Biochemist: The target is a bacterial dTTP/UTP pyrophosphatase: MTLVLASASPRRRALLAVLGIPFVVDPAAIDEPLPERHSHPERIARALARHKATVVAARRPGDWVLAADTVVVFRGRLLGKPESAEEAHAMLRLLRGRWHRVITAVALARGRRRWVDHTTTWVLMRQYSDEDITASIARGEPFDKAGGYAIQDPDLRPVESWRGCYCNVVGLSIWLTWRLLQQAGFPVSTPDERTLPPVCQQCPLAPAEVTSRTANRE

The starting design is a minibinder of 64 residues: MTEFEDNVATVAVMAGYLQRQLRKVAANGGKMTPAERKKLREHYEVYRKYSGEVLAEAERLARQ

The two are predicted to dock like this:
């Protein structure tokens, strides 16, 4: 029995590691374009996460396979990875100073069994300047990221605020993943508060016992 | 969402990938590299799995 992460994302690897479970990486290597629009973008994220998990599970009988997919959504438009400097500039201008959604789905596969769930985080973008956009593009930052940005980017600092799970925007919700593993019957312990990123200790998805721990002390 | 709704969405996504890939193959005179053949097989197997589950559920509902 092995847990397999079907993603090449270093951020997803780092986030999954917080759960303290041994795992190996075997990426699905799926790079197909998103539809430009969809009225139910959560269905797209869930389908793509299940696709990745299913592809890897087919070559790993008996293993537990975990996959994820992130879609960035603005007014029904699904924003993928920009393919040119012009597209990256247009995406960052489109999102600037406005709210959008980031939806990440997590899928688990073992044998014929599948589990999938998702969470949505609302993100408000900062009023970064055109010069900020140009500098980010010059660094090559947008081209491997849905919507052309990373919430952890220390130079662009693109996000002003968010409502929901922060780690969801990074690429994988720790608490959603933990719940999905429990639901599937995978042995997983509650993550240690000292190893959790501080932002996850107050996450809306955190179990009540984590968020109320100071109230439960003697 | 129900498992059936997720299965239908997965089939629709996979059908899109297959269509795009096969259009490229047709445009290239039917030629594929080994990597392209592997990708086609992977897409098809996911499509087959979930379309089979959709059909099975549709057949159960017809018996109700």
């Amino acid at each position: 029995m092995t847990l397999v992460l079907a993603s090449a994302s270093p951020r997803r690897r780092a986030l999954l590691a917080v759960l303290g479970i041994p795992f190996v990486v075997d990426p699905a290597a799926i790079d197909e374009p998103l539809p430009e629009r969809h009225s139910h973008p959560e269905r797209i994220a869930r389908a793509l996460a299940r696709h990745k998990a299913t592809v890897v599970a087919a070559r790993r009988p008996g293993d537990w396979v975990l996959a994820a997919d992130t879609v960035v959504v603005f007014r029904g438009r699904l924003l993928g990875k920009p393919e040119s400097a012009e597209e990256a500039h247009a995406m960052l201008r489109l999102l600037r100073g406005r709210w959008h959604r980031v939806i990440t789905a997590v899928a688990l596969a073992r044998g014929r069994r599948r589990w999938v769930d998702h969470t949505t985080t609302w993100v408000l973008m900062r009023q970064y300047s055109d010069e900020d956009i140009t500098a980010s593009i010059a660094r090559g930052e947008p081209f491997d990221k849905a919507g052309g940005y990373a919430i952890q980017d220390p130079d662009l600092r693109p996000v002003e605020s968010w409502r929901g799970c922060y780690c969801n925007v990074v690429g994988l919700s720790i608490w959603l993943t933990w719940r999905l593993l429990q639901q599937a019957g995978f042995p997983v312990s509650t993550p240690d508060e000292r190893t959790l990123p501080p932002v996850c200790q107050q996450c809306p998805l955190a179990p009540a016992e984590v968020t109320s721990r100071t109230a439960n002390r003697e | 969402m129900t498992e059936f709704e997720d299965n239908v969405a997965t089939v629709a996504v996979m059908a899109g990938y297959l269509q795009r890939q096969l259009r490229k193959v047709a445009a290239n005179g039917g030629k594929m590299t080994p990597a392209e053949r592997k990708k086609l097989r992977e897409h098809y197997e996911v499509y087959r799995k979930y379309s089979g589950e959709v059909l099975a559920e549709a057949e159960r509902l017809a018996r109700q």

Where does it sit?

Structural biologist: Two binder helices lie against a helical stretch of the target that includes Arg43, Arg46, Ala47, Arg50, His51 and Thr54. The target's loop from Ala28 to Pro33 borders the site, as do its Arg112 and Arg114. All the structures and binding effects here are inferred by computation, not observed.

Biochemist: The first mutant is Glu5Asp/Asp6Ala/Lys39Glu/Val46Glu. On the target, Glu5 grazes Arg43, Asp6 contacts Arg46 and Arg50, Lys39 pairs with Glu32, and Val46 packs against His51 and Thr54. Does binding drop?

Structural biologist: Yes, predicted binding drops sharply, and no reliable pose emerges. Removing the salt bridges of Asp6 and Lys39 could contribute, but the four edits share the blame.

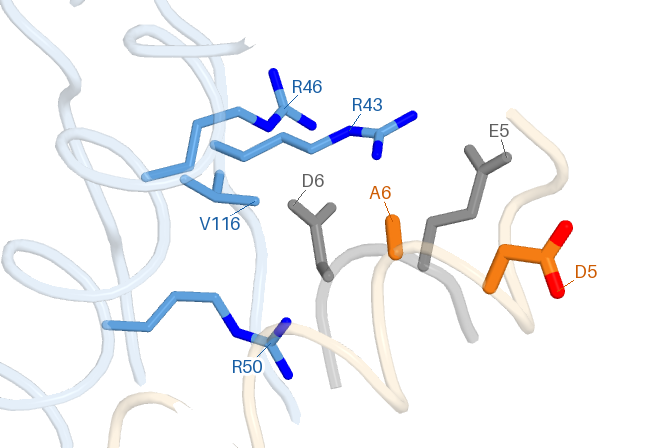
Asp6Ala and Glu5Asp laid onto the earlier design's pose near target Arg43, Arg46 and Arg50, with old side chains gray, new ones orange and target residues blue. Only one of the repeated predictions is pictured each time, with dashes for its possible hydrogen bonds; only those that persist from model to model count as bonds in the text.

Biochemist: Suppose Val46Glu comes alone, replacing the valine against target His51 and Thr54. What happens to binding?

Structural biologist: It is predicted to decrease, though less severely, and the pose is again uncertain. A carboxylate probably pays too much to shed water where valine packs comfortably.

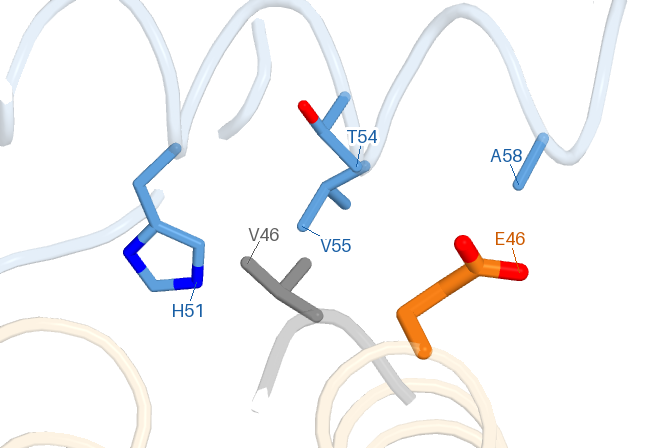
Val46Glu with target His51, Thr54, Val55 and Ala58.

Biochemist: Glu3, early in the first helix, has no steady target contact. How does Glu3Arg stack up against the running best, still the starting design?

Structural biologist: Far behind in the prediction, with no trustworthy placement. The contacts don't explain it, though added positive charge may suit this arginine-rich site poorly.

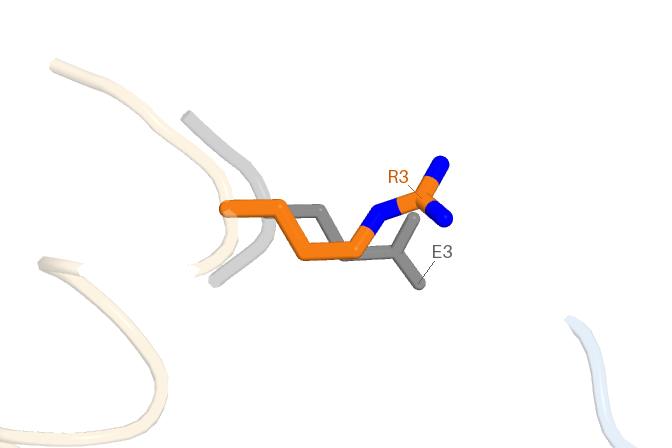
Glu3Arg, with no target residue close enough to be drawn.

Biochemist: Ala9, in the same helix, rests against target Arg43. Is Ala9Asp better, worse or the same?

Structural biologist: Much better, by prediction, and it becomes the running best. Asp9 forms a salt bridge with Arg43, likely turning a modest contact into an anchor. The pose also shifts: binder Thr10, Val13 and Met14 gain packing against target Arg50, His51 and Thr54, respectively, while binder Lys38 leaves the like charge of target Arg59.

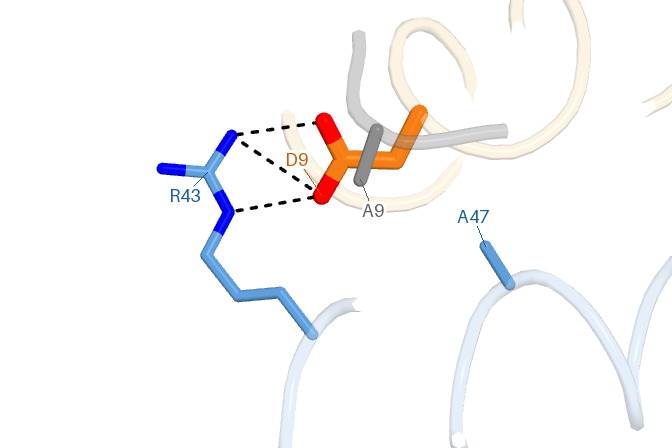
Ala9Asp with target Arg43 and Ala47.

Biochemist: Binder Arg20 forms a salt bridge with target Glu32 and leans on Pro33. Is Arg20Ser an improvement or a regression?

Structural biologist: Neither; it is predicted to perform on par, so it isn't kept. Serine still touches Pro33, and binder Tyr17 and Tyr50 gain packing against target Asp31 and Thr54. The salt bridge may be worth little, or those gains may offset it.

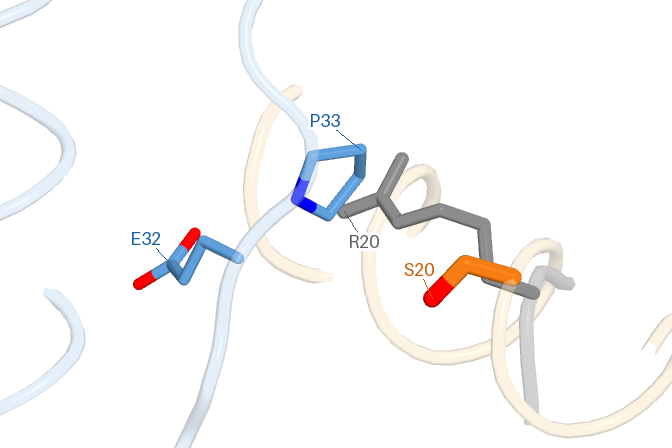
Arg20Ser with target Glu32 and Pro33.

Biochemist: Take Asp6Glu/Tyr17Ser/Arg20Ser/Tyr50Phe. On the target, Asp6 contacts Arg46 and Arg50; Tyr17 covers Ile30, Glu32 and His51; Arg20 meets Glu32 and Pro33; and Tyr50 hydrogen-bonds to Arg50 and lies against Arg114. Does this render the binder less effective?

Structural biologist: No, more effective in the model, and all four edits join Ala9Asp in the running best. Glu6 keeps the aspartate's contacts, and Phe50 packs against target Thr54 and Arg114. Ser17 hydrogen-bonds to the backbone of target Asp31, which also gains a hydrogen bond from Ser20 and a salt bridge from binder Lys24. Binder Glu3 now pairs with target Arg50. Smaller side chains may let the helix settle against the loop, but no single edit can take the credit, and Arg20Ser alone is neutral.

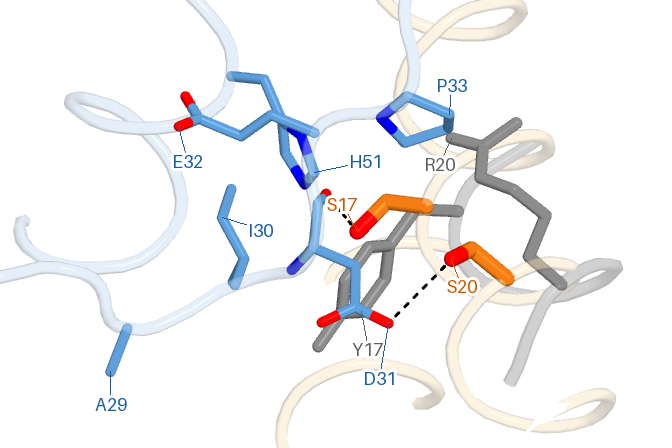
Tyr17Ser and Arg20Ser with target Ala29 through Pro33 and His51.

Biochemist: Binder Met14 packs against target His51 and Thr54. Judge Met14Ser: does binding drop?

Structural biologist: Yes, the computed drop is large. Serine touches His51 and hydrogen-bonds to it, but no longer reaches Thr54. That bond apparently cannot replace the methionine's long, nonpolar surface.

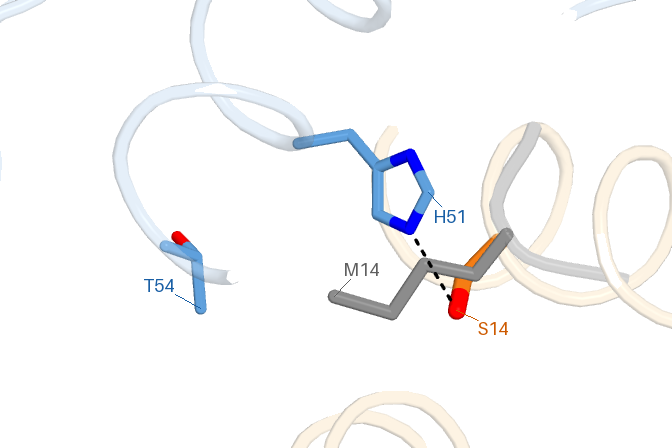
Met14Ser with target His51 and Thr54.

Biochemist: Binder Glu6 pairs with target Arg46 and lies along Arg50. What happens with Glu6Pro?

Structural biologist: Predicted binding decreases. Proline loses the salt bridge and only brushes Arg50, while binder Met1 and Phe50 lose contact with target Arg43 and Arg114. The missing charge is a likely cause, and proline, lacking a backbone amide hydrogen, may also disturb the helix.

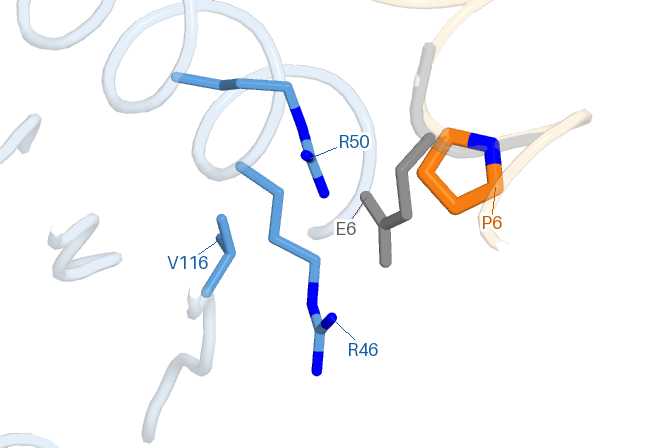
Glu6Pro with target Arg46, Arg50 and Val116.

Biochemist: Lys39, in the second helix, has no steady target contact at this stage. How does Lys39Leu stack up?

Structural biologist: Roughly level in the prediction, so lysine stays. Leucine just grazes target Ala29, presumably burying too little surface to matter.

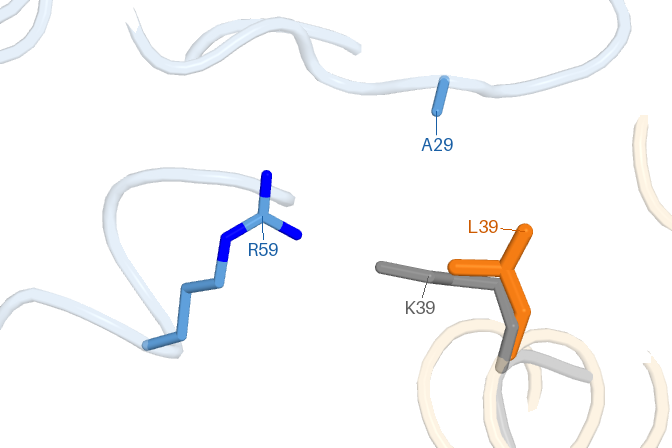
Lys39Leu with target Ala29 and Arg59.

Biochemist: Binder Glu3 now has its salt bridge with target Arg50. Is Glu3Gln better, worse or the same?

Structural biologist: About the same, as modelled, and it isn't adopted. Glutamine hydrogen-bonds to target Arg50 and the backbone of Arg114, and binder Glu6 gains contact with target Val116. Neutral hydrogen bonds seem able to stand in for the charge here.

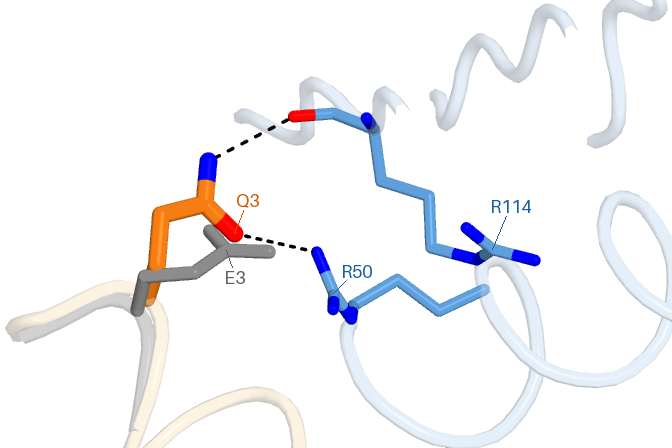
Glu3Gln with target Arg50 and Arg114.

Biochemist: Consider Met1Tyr/Thr10Ile/Phe50Trp/Glu53Asp. On the target, Met1 touches Arg43, Thr10 hydrogen-bonds to Arg50 and packs against it and His51, Phe50 meets Thr54 and Arg114, and Glu53 pairs with Arg112. Improvement or regression?

Structural biologist: A large predicted regression. Tyr1 still touches Arg43, but Ile10, now against Ala47 and Arg50, has no hydroxyl for the hydrogen bond. Trp50 keeps only Thr54, and the shorter Asp53 loses Arg112. The salt bridge to target Arg50 also passes from binder Glu3 to Glu6. The losses may add up, but their shares are unknown.

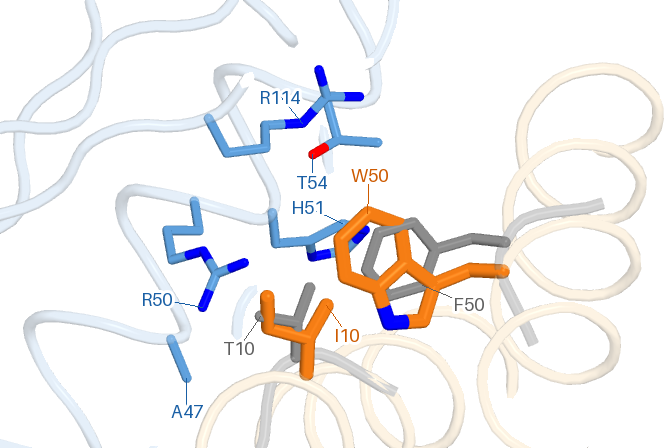
Thr10Ile and Phe50Trp with target Ala47, Arg50, His51, Thr54 and Arg114.

Biochemist: In Glu3Leu/Glu6Arg/Asn7Asp/Ser17Thr, the first three old residues all contact target Arg50, Glu6 also pairs with Arg46, and Ser17 bonds to the Asp31 backbone. Does this make the binder less effective?

Structural biologist: Yes, far less effective by prediction, with no dependable pose. Removing two glutamates and putting an arginine where the target presents arginines is a plausible cause, though these edits can't be separated.

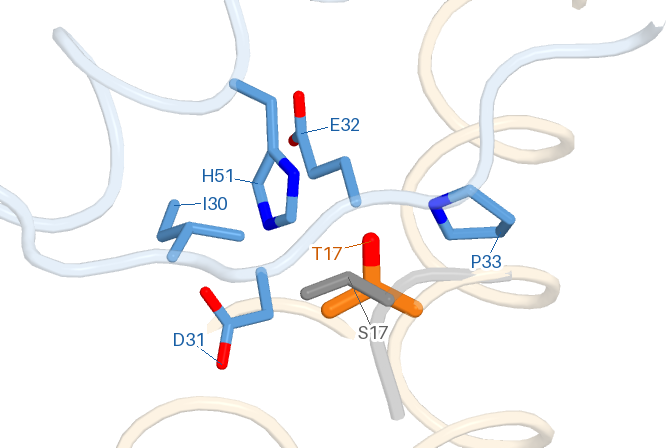
Ser17Thr with target Ile30 through Pro33 and His51.

Biochemist: Judge Asn7Asp alone, where the asparagine hydrogen-bonds to target Arg50. Does binding drop?

Structural biologist: No, it is expected to hold steady, and Asn7 stays. Aspartate makes a salt bridge with Arg50, but with binder Glu3 already paired there, another charge may add little. This edit alone doesn't account for the previous mutant's fall.

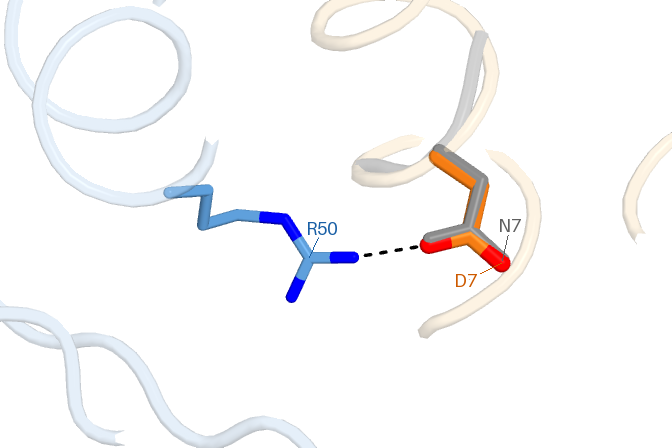
Asn7Asp with target Arg50.

Biochemist: Binder Gly16 makes only glancing contact with target Pro33. What happens with Gly16Met?

Structural biologist: Predicted binding stays put, so the edit is left out. Methionine packs against Pro33, and binder Lys39 and His43 gain hydrogen bonds to the target's Ala29 backbone and His51. The contacts don't explain why this brings no clear gain.

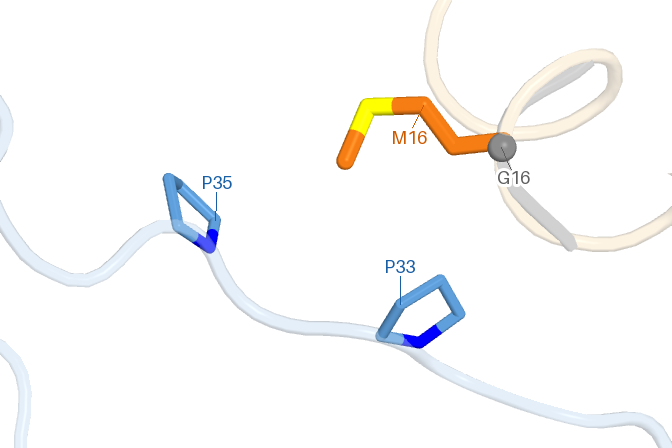
Gly16Met with target Pro33 and Pro35.

Biochemist: Take Asp9Glu/Val13Phe/Lys24Ser/Glu53Trp. Asp9, Lys24 and Glu53 form salt bridges with target Arg43, Asp31 and Arg112, while Val13 nestles against target Ala47, Leu48 and His51. How does this mutant stack up?

Structural biologist: Far behind, the prediction says, and it can't be placed with confidence. Phenylalanine may crowd the valine's niche, and two of those charged side chains are gone. This says little about Asp9Glu by itself.

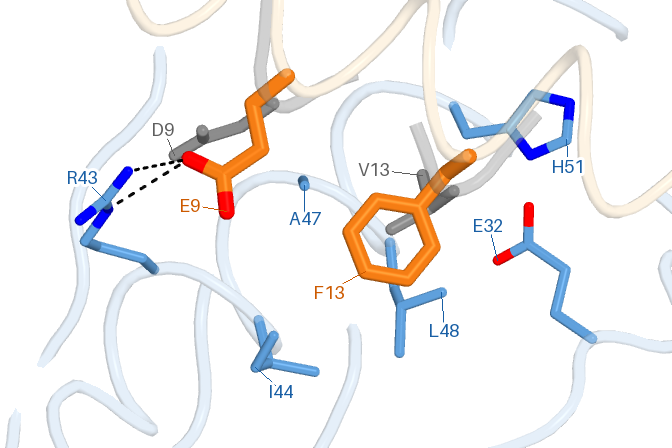
Val13Phe and Asp9Glu with target Glu32, Arg43, Ile44, Ala47, Leu48 and His51.

Biochemist: And Glu6Lys/Val13Ala/Ser20Asn/Glu53Trp? On the target, Glu6 meets Arg46 and Arg50, Val13 fills that same niche, Ser20 contacts Asp31 and Pro33, and Glu53 pairs with Arg112. Better, worse or the same?

Structural biologist: Much worse as computed, again without a credible pose. Lysine could repel the target's arginines, alanine may leave a gap, and tryptophan cannot form a salt bridge. Any combination of the four edits might be responsible.

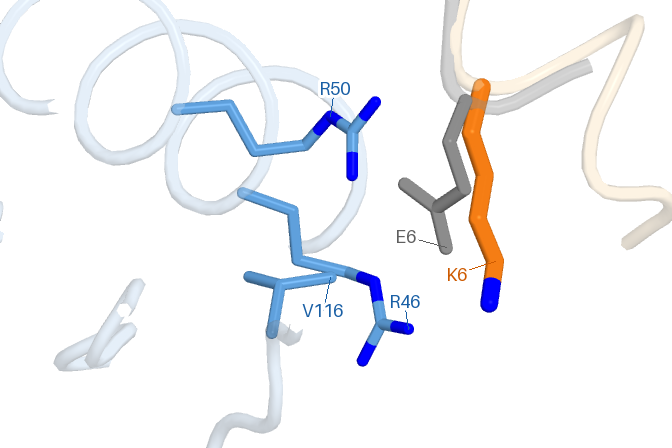
Glu6Lys laid onto the earlier design's pose, with target Arg46, Arg50 and Val116.

Biochemist: Binder Asp9 pairs with target Arg43. Is Asp9Gln an improvement or a regression?

Structural biologist: A predicted regression. Glutamine rests against target Ala47 instead, binder Thr10 loses its packing against target Arg50 and His51, and Ser20 loses its packing against Asp31. With both alanine and glutamine trailing aspartate, the negative charge probably helps hold this helix in position.

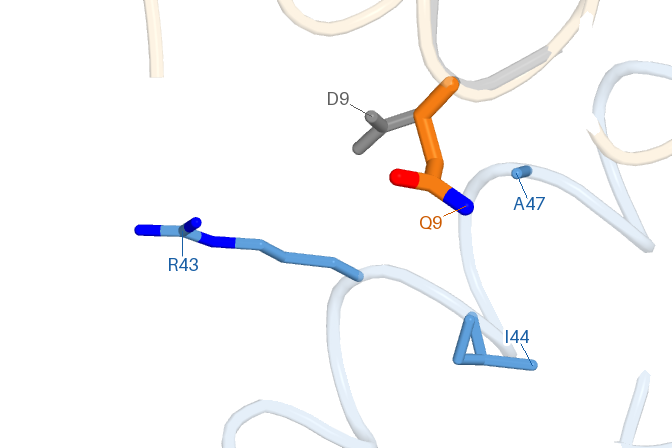
Asp9Gln with target Arg43, Ile44 and Ala47.

Biochemist: Which design is best overall?

Structural biologist: The one carrying Asp6Glu/Ala9Asp/Tyr17Ser/Arg20Ser/Tyr50Phe. It is predicted to bind far better than the start, with a confidently modelled interface. Its sequence is: MTEFEENVDTVAVMAGSLQSQLRKVAANGGKMTPAERKKLREHYEVYRKFSGEVLAEAERLARQ

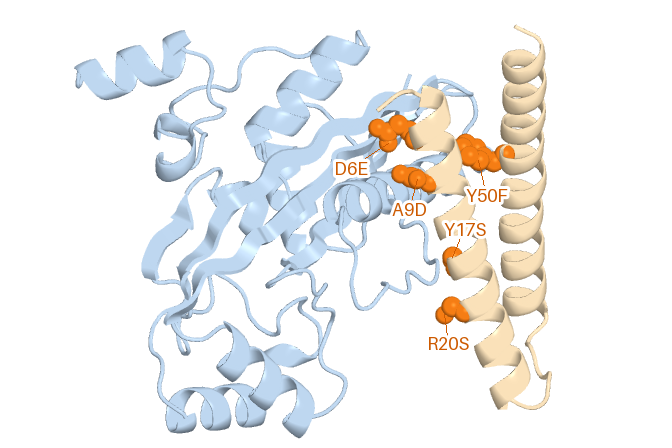
The final complex, with the target pale blue, the binder pale orange and side chains that differ from the start as orange spheres.

Biochemist: So what does this target want from a binder?

Structural biologist: The predictions favor acidic side chains facing its arginines, most clearly Asp9 against target Arg43 and Glu6 against target Arg46. Around target Arg50, binder positions 3 and 7 accept either an acid or an amide, with Thr10 adding a hydrogen bond.

Beside these charges, they favor nonpolar packing: binder Met14 against target His51 and Thr54, Val13 against Ala47, Leu48 and His51, and Val46 against Val55. Ser17, Ser20 and Lys24 engage target Asp31, while Phe50 and Glu53 meet target Arg114 and Arg112. Support for these five, and for Thr10 and Val13, rests on contacts and grouped edits, so it is less direct.

The predictions argue against arginine at binder position 3, proline and probably positive charge at 6, losing the acid at 9, shrinking Met14 to serine, and glutamate at 46. Extra nonpolar contact at 16 or 39 brings no clear predicted benefit.